A nanobody against the nitrite reductase subunit NirD

The starting design is a 125-residue nanobody (VHH) that sits against NirD, the small subunit of a nitrite reductase from Pseudomonadota, using its CDR loops and one framework face. All structures and binding outcomes here come from computation, and none from experiment.

Target sequence: MMWKNICKASELDQDQGVSVTVEGKEIGVFLVDEKPYAIADICPHAYARLSQGFVDGDTVECPLHEAVFEIKTGKCTKGPGSDVTIYPIQIVDGQVQIQL

Starting design: EVQLVESGGGLVQPGGSLRLSCAASGVTLPVLAYGWFRQAPGKGREFVATHRIEGGGDRTNYADSVKGRFTISRDNAGNSVYLQMNSLRAEDTAVYYCLFLIRISPGSRIGDIYWGQGTQVTVSS

Co-folded model of the target and the binder:
Amino acid sequence: MMWKNICKASELDQDQGVSVTVEGKEIGVFLVDEKPYAIADICPHAYARLSQGFVDGDTVECPLHEAVFEIKTGKCTKGPGSDVTIYPIQIVDGQVQIQL
Amino acid sequence: EVQLVESGGGLVQPGGSLRLSCAASGVTLPVLAYGWFRQAPGKGREFVATHRIEGGGDRTNYADSVKGRFTISRDNAGNSVYLQMNSLRAEDTAVYYCLFLIRISPGSRIGDIYWGQGTQVTVSS
């Protein structure tokens, strides 16, 4: 497994996720307490992007329905949903890097 | 380019009714879902109602706080979405936003969310 650069760290924001596509995978990147986190971007029920959802501290709510996910773990904590995949992520020299 | 324009907001007494409209233009790919969210002063955005156009299970969902009072609907052409709000209460005061989920490409199951600018609903004596 290799680290891939996906965006600049300066593009991350605590109030809004960033959507990236890496090797055909849809990834949502979030900043929680100044640390980066990466989860699968597609809500499993509605096919909406979680990166377009509503961030509240360490959770994100799907913009289409009431499903809520823990950003750090990908666990679905509200709604009828499955958990979402998480990805290893780091910041090196101002670059956000991810492992698929 | 996709644009959503809400209308129908205003000032209404408790127990009254309003009908919100959301007109979509520039939609060139299939719509997957539509809905309404609201944001009251000092609070986060709150789910109100959504409808998924395809899929199994219950395709129309309402927040518990509005069930039985609000009804989401769409015109025959699918370019306008409505929210009928009955038996309004002070706690329904908010800016109401419509949304559409529109396919990102003809073959994709994935959509992007588009939001309107919002319309103010105020329920006050």

Numbering runs sequentially along each chain, without an antibody scheme. In CDR3, Leu101 rests on target Ala48, and Ile110 on target Glu26 and Ile42. Gly111 makes a backbone-to-backbone hydrogen bond with target Tyr47, Asp112 pairs with target Arg49 and hydrogen-bonds to target Gln52, and Ile113 lies against target Gln52 and Pro63. The binder's Ala33 and Thr50 meet target Leu64, while framework residues Phe37, Arg45, Phe47 and Trp115 cover target Phe54 and the loop from Pro63 to Glu66.

Each round makes changes to the baseline, the best binder so far, and is compared with it.

Round 1. With R109S/G111T/D112E, the binder is predicted to hold the target far less firmly. Arg109 only grazes target Tyr47 in the baseline, but Gly111 bonds to that residue's backbone and Asp112 engages target Arg49 and Gln52. The variant cannot be placed reliably. A branched threonine or a longer acid could upset this close fit, though the changes are not separated.

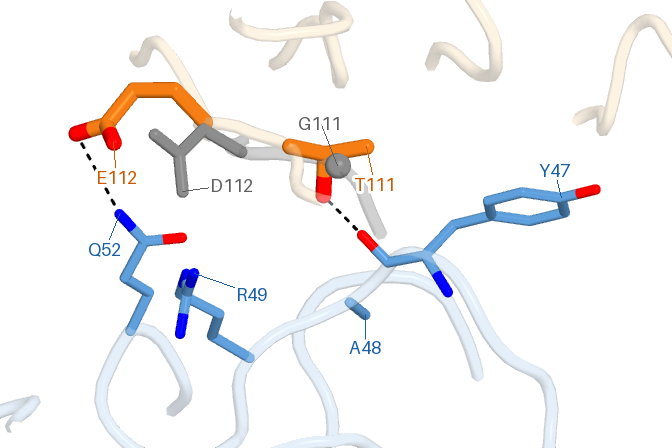
G111T and D112E near target Tyr47, Ala48, Arg49 and Gln52, with old side chains gray, new ones orange and target residues blue. These views use one predicted model apiece and draw its polar contacts as dashes; the text follows the consensus of the predictions, so the two can differ.

Round 2. Carrying L99I/R109S/I113H, the binder is greatly impaired in predicted binding, and its position becomes uncertain. Leu99 lightly touches target Pro63 and Leu64 in the baseline, while Ile113 presses on the proline. A polar histidine ring may suit that surface poorly, but the other changes could contribute.

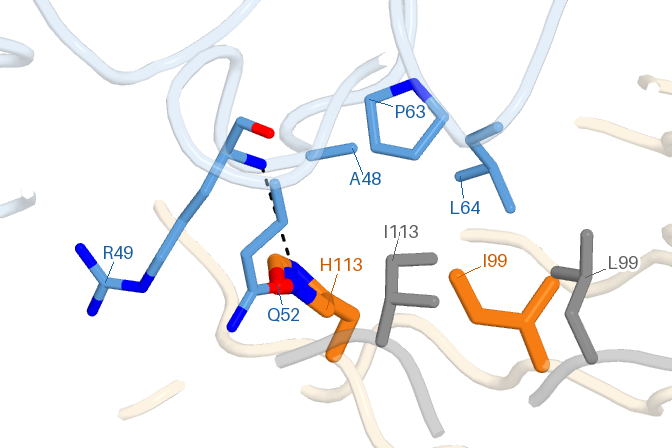
I113H and L99I beside target Ala48, Arg49, Gln52, Pro63 and Leu64.

Round 3. Here is what L101F/I104F/G111A does: it lowers predicted affinity. Phenylalanines replace Leu101, which rests on target Ala48, and Ile104, which skims target Arg49, while position 111 gains a methyl group next to target Tyr47. Crowding is plausible, but there is no dependable model of the complex to show it.

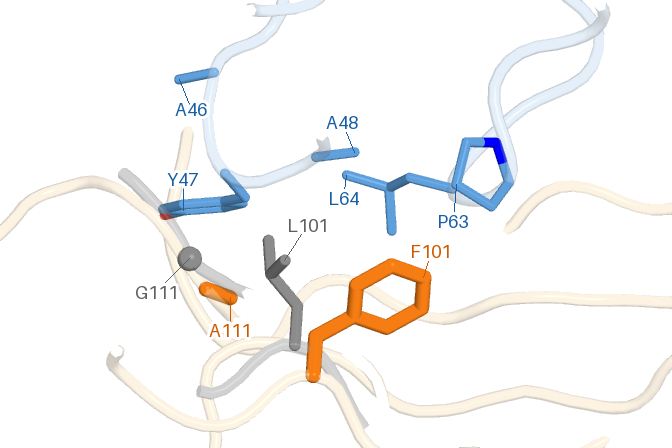
L101F and G111A with target Ala46, Tyr47, Ala48, Pro63 and Leu64.

Round 4. Predicted affinity after E54G/L101A/D112V is reduced, with no settled binding position. The binder's Glu54 has no lasting target contact to lose. Alanine shortens the side chain facing target Ala48, and valine cannot replace the salt bridge from Asp112 to target Arg49, which may be the greater cost.

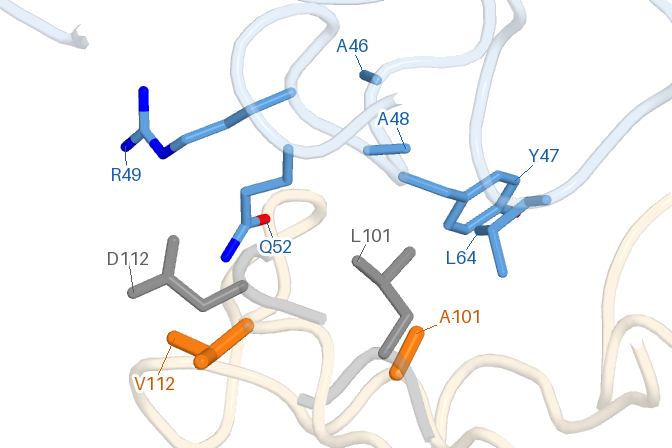
L101A and D112V with target Ala46, Tyr47, Ala48, Arg49, Gln52 and Leu64.

Round 5. With L101F/R109S/I110L, the modelled hold on the target is much weaker. The changes enlarge the side chain at target Ala48, shorten the one near target Tyr47 and move the branch point of the one on target Glu26 and Ile42. No trustworthy arrangement emerges, so the cause stays open.

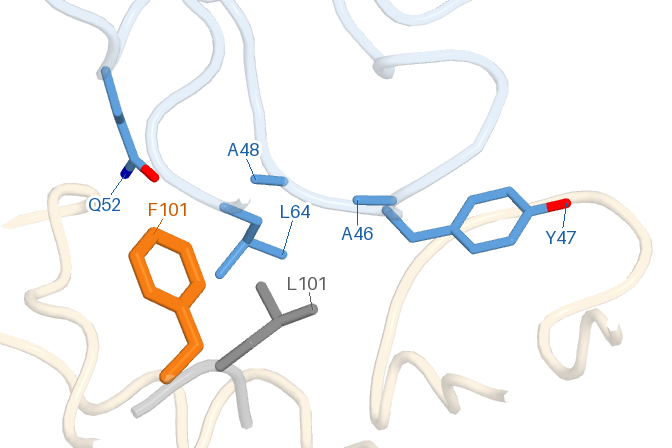
L101F near target Ala46, Tyr47, Ala48, Gln52 and Leu64.

Round 6. Carrying A33I/L101V/I110L, the binder is severely impaired in computed binding and cannot be positioned with confidence. Ala33, Leu101 and Ile110 make nonpolar contacts in the baseline, with target Leu64, Ala48 and Ile42 respectively. All remain aliphatic, which suggests that shape matters as well as hydrophobicity.

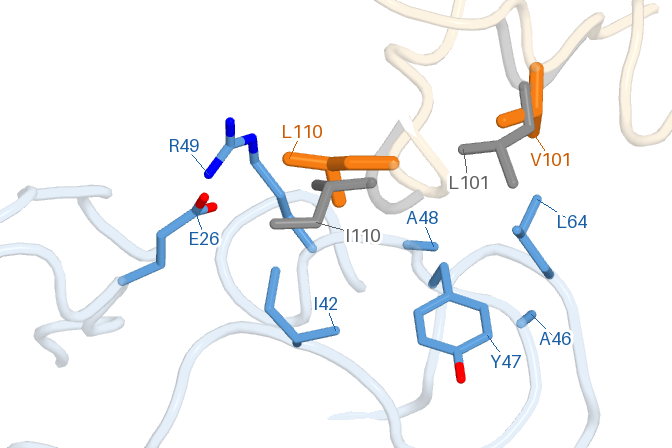
I110L and L101V among target Glu26, Ile42, Ala46, Tyr47, Ala48, Arg49 and Leu64.

Round 7. Here is what T50V/R52I/I113V does: it raises predicted affinity. Val50 gives up threonine's hydrogen bond to the backbone of target Leu64 but still leans on that residue. Where Arg52 only brushed target His45, Ile52 lies against target Leu64 and Glu66. Val113 keeps the backbone bond to target Gln52 and the contact with Pro63, and now also nestles against the glutamine.

Elsewhere, binder Arg59 gains a salt bridge to target Glu66, while Phe37, Phe47 and Ile110 lose contact with target Pro63, Glu66 and Glu26 respectively. Nonpolar cover for the target's leucine and the new charge pair probably outweigh these losses. All three changes enter the baseline.

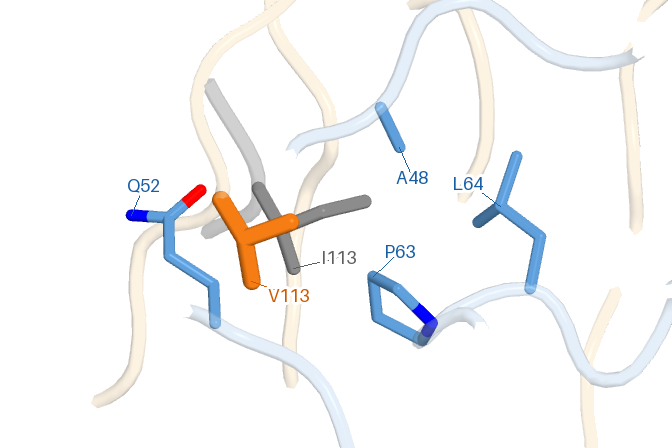
I113V beside target Ala48, Gln52, Pro63 and Leu64.

Round 8. Predicted affinity after L101N/I104V/R109G is improved. Asn101 keeps leucine's contact with target Leu64 but leaves Ala48, and Val104 just reaches target Arg49, where isoleucine had no steady contact. In this baseline Arg109 lies on target Tyr47 and hydrogen-bonds to it, whereas Gly109 hardly meets it. The contacts do not explain the gain. These changes are carried forward together.

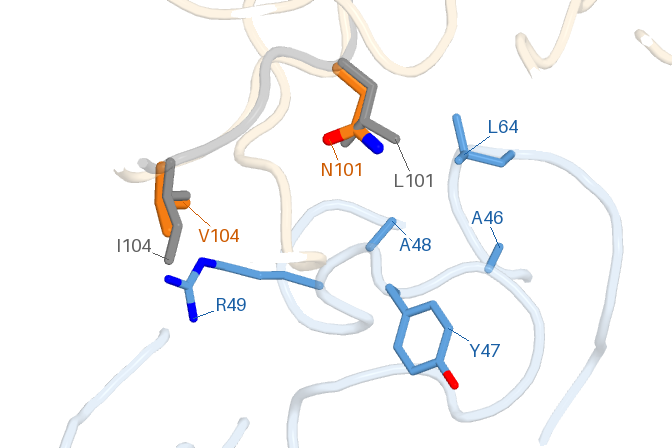
L101N and I104V near target Ala46, Tyr47, Ala48, Arg49 and Leu64.

Round 9. With D112N, the binder is expected to hold the target less firmly. Asparagine has nearly the shape of aspartate but no charge, and the salt bridge to target Arg49 becomes a hydrogen bond. A new bond from binder Arg45 to the backbone of target Gly53 does not compensate. This single change suggests that the charge itself matters, and Asp112 stays.

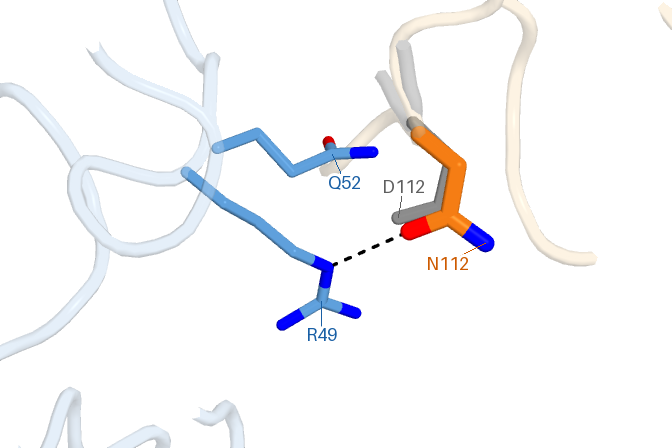
D112N facing target Arg49 and Gln52.

Round 10. Carrying L99D/I110T/D112E, the binder is heavily impaired in predicted binding, with no reliable placement. Aspartate brings a charge to where Leu99 skirts target Phe54, Pro63 and Leu64, and threonine brings a hydroxyl to the contact with target Ile42. Both could be costly to bury. Glu112 keeps the charge that pairs with target Arg49, but on a longer side chain.

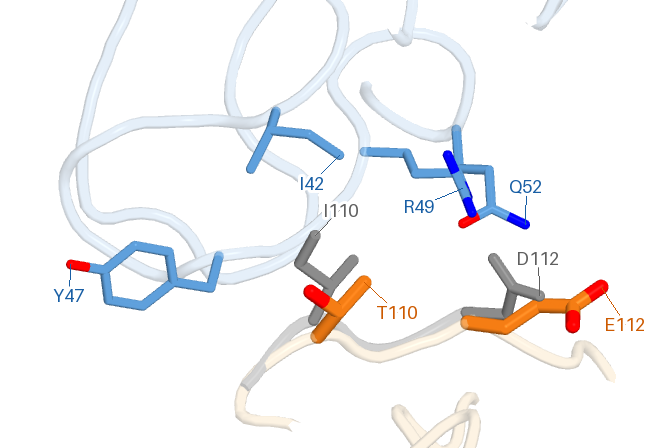
I110T and D112E, laid onto the earlier design's pose, with target Ile42, Tyr47, Arg49 and Gln52.

Round 11. Here is what R59W/G109H/V113T does: it leaves predicted affinity about the same. Trp59 trades the salt bridge with target Glu66 for contact with His65, and His109 settles against target Tyr47. Thr113, similar in shape to valine, keeps the contacts with target Gln52 and Pro63. Binder Phe47 shifts from target Phe54 to Glu66. Gains and losses may cancel, and the baseline stands.

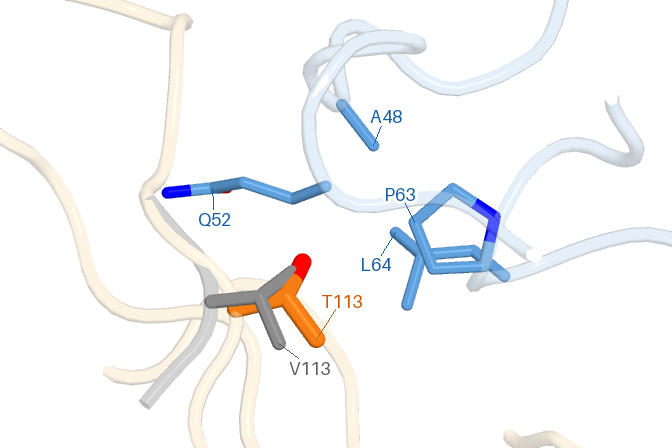
V113T beside target Ala48, Gln52, Pro63 and Leu64.

Round 12. Predicted affinity after D112G is sharply reduced. The salt bridge to target Arg49 disappears and glycine merely brushes target Gln52, although binder Arg45 finds a bond to the backbone of target Asp15. Read with round 9, this suggests an order: aspartate's charge pair is best, asparagine's hydrogen bond is a partial substitute, and glycine offers neither.

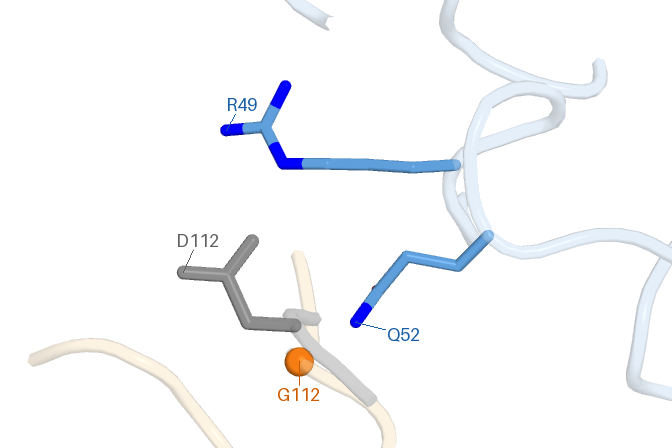
D112G near target Arg49 and Gln52.

Round 13. With R59Y/G109D/I110M, the binder is predicted to grip the target less firmly. Tyr59 loses the salt bridge to target Glu66 and only skims target His45. Asp109 now lies on target Tyr47, and Met110 reaches that ring while keeping contact with target Ile42. The lost charge pair may contribute, since tyrosine finds no substantial substitute as tryptophan did in round 11.

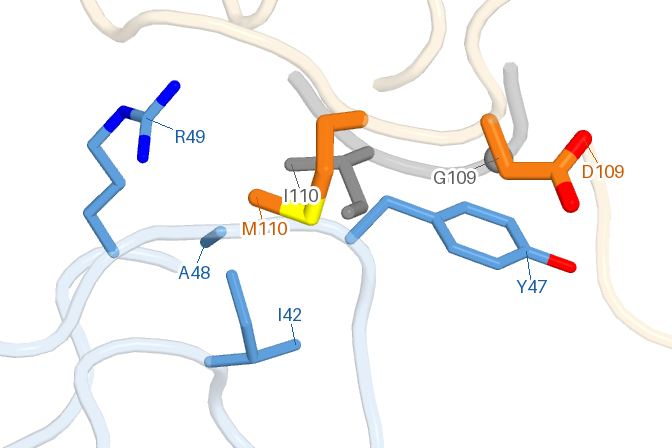
I110M and G109D with target Ile42, Tyr47, Ala48 and Arg49.

Round 14. Carrying V50A/L99S/D112I, the binder is much impaired in computed binding, and its placement is unresolved. Alanine and serine offer less nonpolar surface to target Leu64 and its neighbours, and isoleucine cannot pair with target Arg49. The single changes at position 112 make that lost salt bridge a likely contributor.

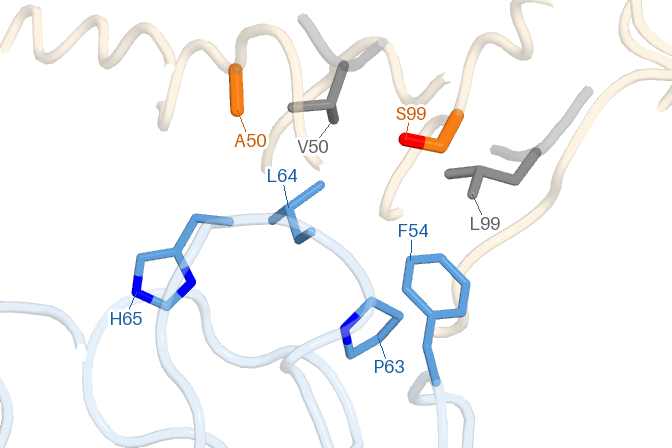
L99S and V50A near target Phe54, Pro63, Leu64 and His65.

Round 15. Here is what L99Y/I110Q/G111L does: it lowers predicted affinity greatly. Tyrosine adds a ring near target Phe54, glutamine replaces the nonpolar partner of target Ile42, and leucine adds bulk where Gly111 meets the backbone of target Tyr47. Without a dependable structure, their effects cannot be told apart.

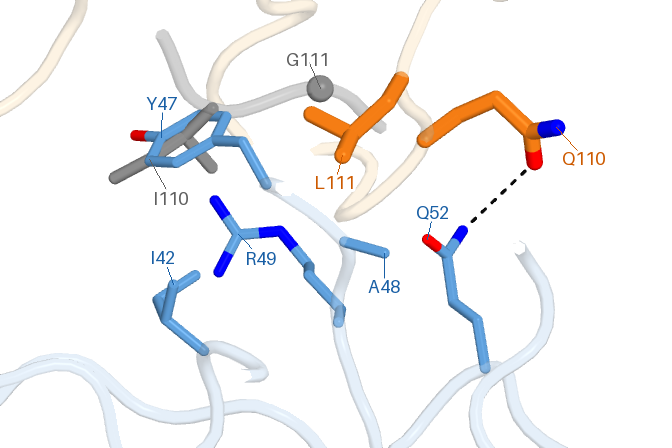
G111L and I110Q with target Ile42, Tyr47, Ala48, Arg49 and Gln52.

Round 16. Predicted affinity after V50T/V104P/I110V is reduced. Thr50 restores the hydrogen bond to the backbone of target Leu64, Pro104 loses the faint touch on target Arg49, and Val110 meets both that arginine and target Ile42. Binder Arg45 and Phe47 also gain contacts, with target Gly53 and Glu66. The contacts give no clear reason for the decline.

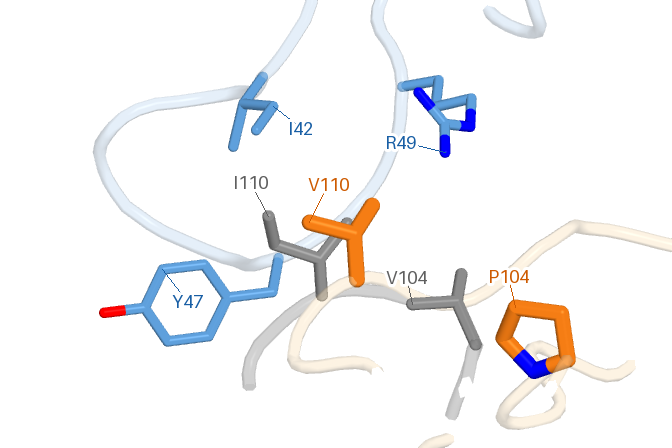
I110V and V104P near target Ile42, Tyr47 and Arg49.

Round 17. With L99Y, the binder is predicted to hold the target more firmly. Leucine only grazes target Phe54, Pro63 and Leu64, whereas tyrosine lies against Phe54 and hydrogen-bonds to the backbone of Pro63. A ring with a polar tip appears well suited to a nonpolar patch edged by exposed backbone.

Around it, binder Arg45 exchanges a hydrogen bond to target Gln16 for packing, Trp115 also meets that glutamine, and Asn61 reaches target His65. Binder Ala33 and Asn101 leave target Leu64. Tyr99 joins the baseline, and its success alone suggests that the loss in round 15 came from the accompanying changes.

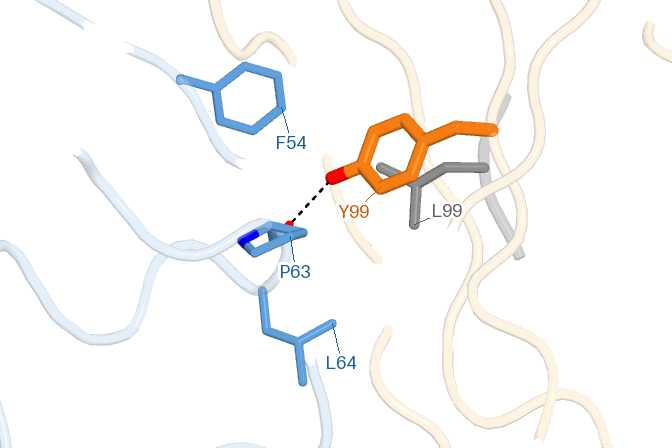
L99Y beside target Phe54, Pro63 and Leu64.

Round 18. Carrying L32F/G109D/G111F, the binder is strongly impaired in predicted binding and finds no convincing position. All three sites border target Tyr47: Leu32 and Gly109 touch it lightly, and Gly111 bonds to its backbone. Asp109 was compatible with a defined complex in round 13, so suspicion falls more on the added rings.

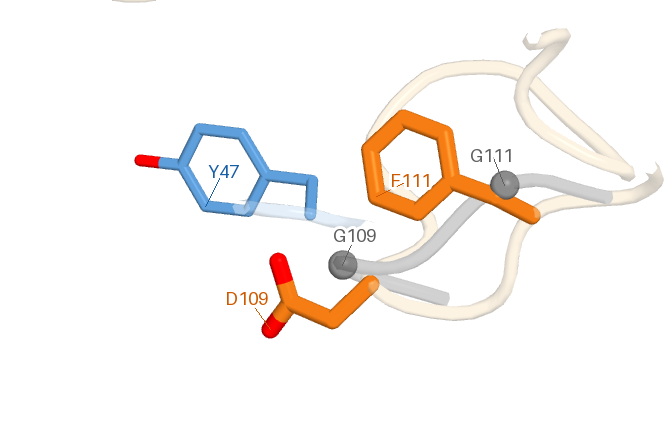
G109D and G111F, laid onto the earlier design's pose, with target Tyr47.

Round 19. Here is what V50Y/R59V/G111W does: it lowers predicted affinity steeply, leaving the complex poorly defined. Tyrosine may crowd target Leu64 where Val50 fits, and Val59 cannot form the salt bridge to target Glu66. Tryptophan places the largest side chain at the backbone contact with target Tyr47. The baseline is kept.

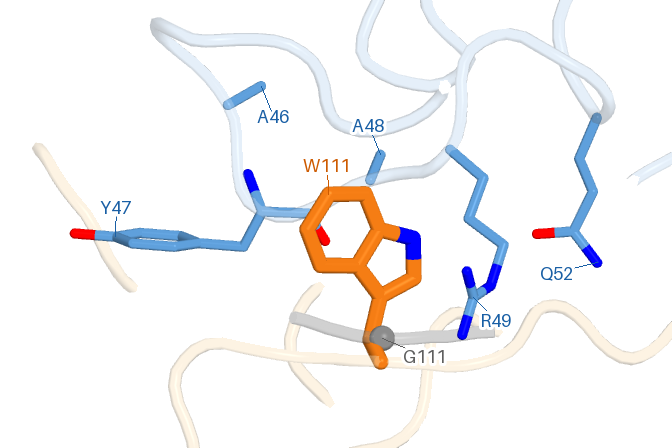
G111W, laid onto the earlier design's pose, with target Ala46, Tyr47, Ala48, Arg49 and Gln52.

The best design overall comes from round 17 and carries T50V/R52I/L99Y/L101N/I104V/R109G/I113V. It is predicted to bind far better than the start, though its modelled interface is only moderately confident.

Final design: EVQLVESGGGLVQPGGSLRLSCAASGVTLPVLAYGWFRQAPGKGREFVAVHIIEGGGDRTNYADSVKGRFTISRDNAGNSVYLQMNSLRAEDTAVYYCYFNIRVSPGSGIGDVYWGQGTQVTVSS

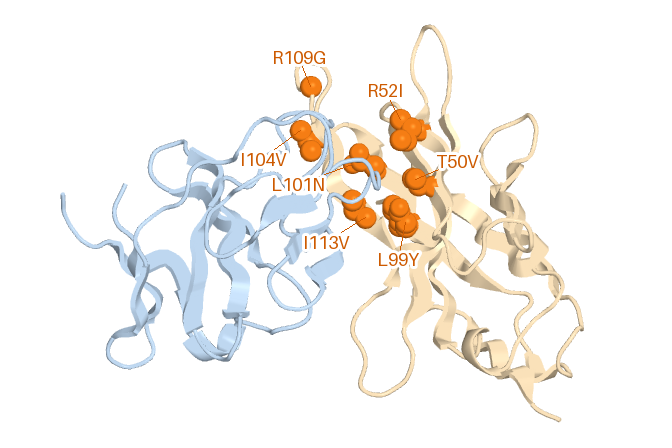
The whole final complex, with the target pale blue, the binder pale orange and side chains that differ from the start as orange spheres.

For this target, the predictions favor a close-fitting CDR3 along the loop from Tyr47 to Gln52. The clearest evidence is for aspartate at binder position 112, opposite target Arg49. Beside it, the preferred residues are Ile110 on target Ile42, Gly111 at the backbone of target Tyr47, and a compact branched residue such as Val113 against target Gln52 and Pro63. Binder Asn101 also bonds to the backbone of target Tyr47 in the final model.

On the neighbouring patch, the predictions favor tyrosine at binder position 99, meeting target Phe54 and the backbone of Pro63, and aliphatic Val50 and Ile52 over target Leu64. Binder Arg59 pairs with target Glu66, though it can be exchanged in at least one combination. Framework residues Phe37, Arg45, Phe47, Asn61 and Trp115 complete the contact with target Gln16, Gly53, Phe54 and His65.

The predictions argue against removing the charge at binder position 112 and, less directly, against adding a side chain at 111 or replacing Ile110. Every variant at those last two positions does worse, but always in company with other changes.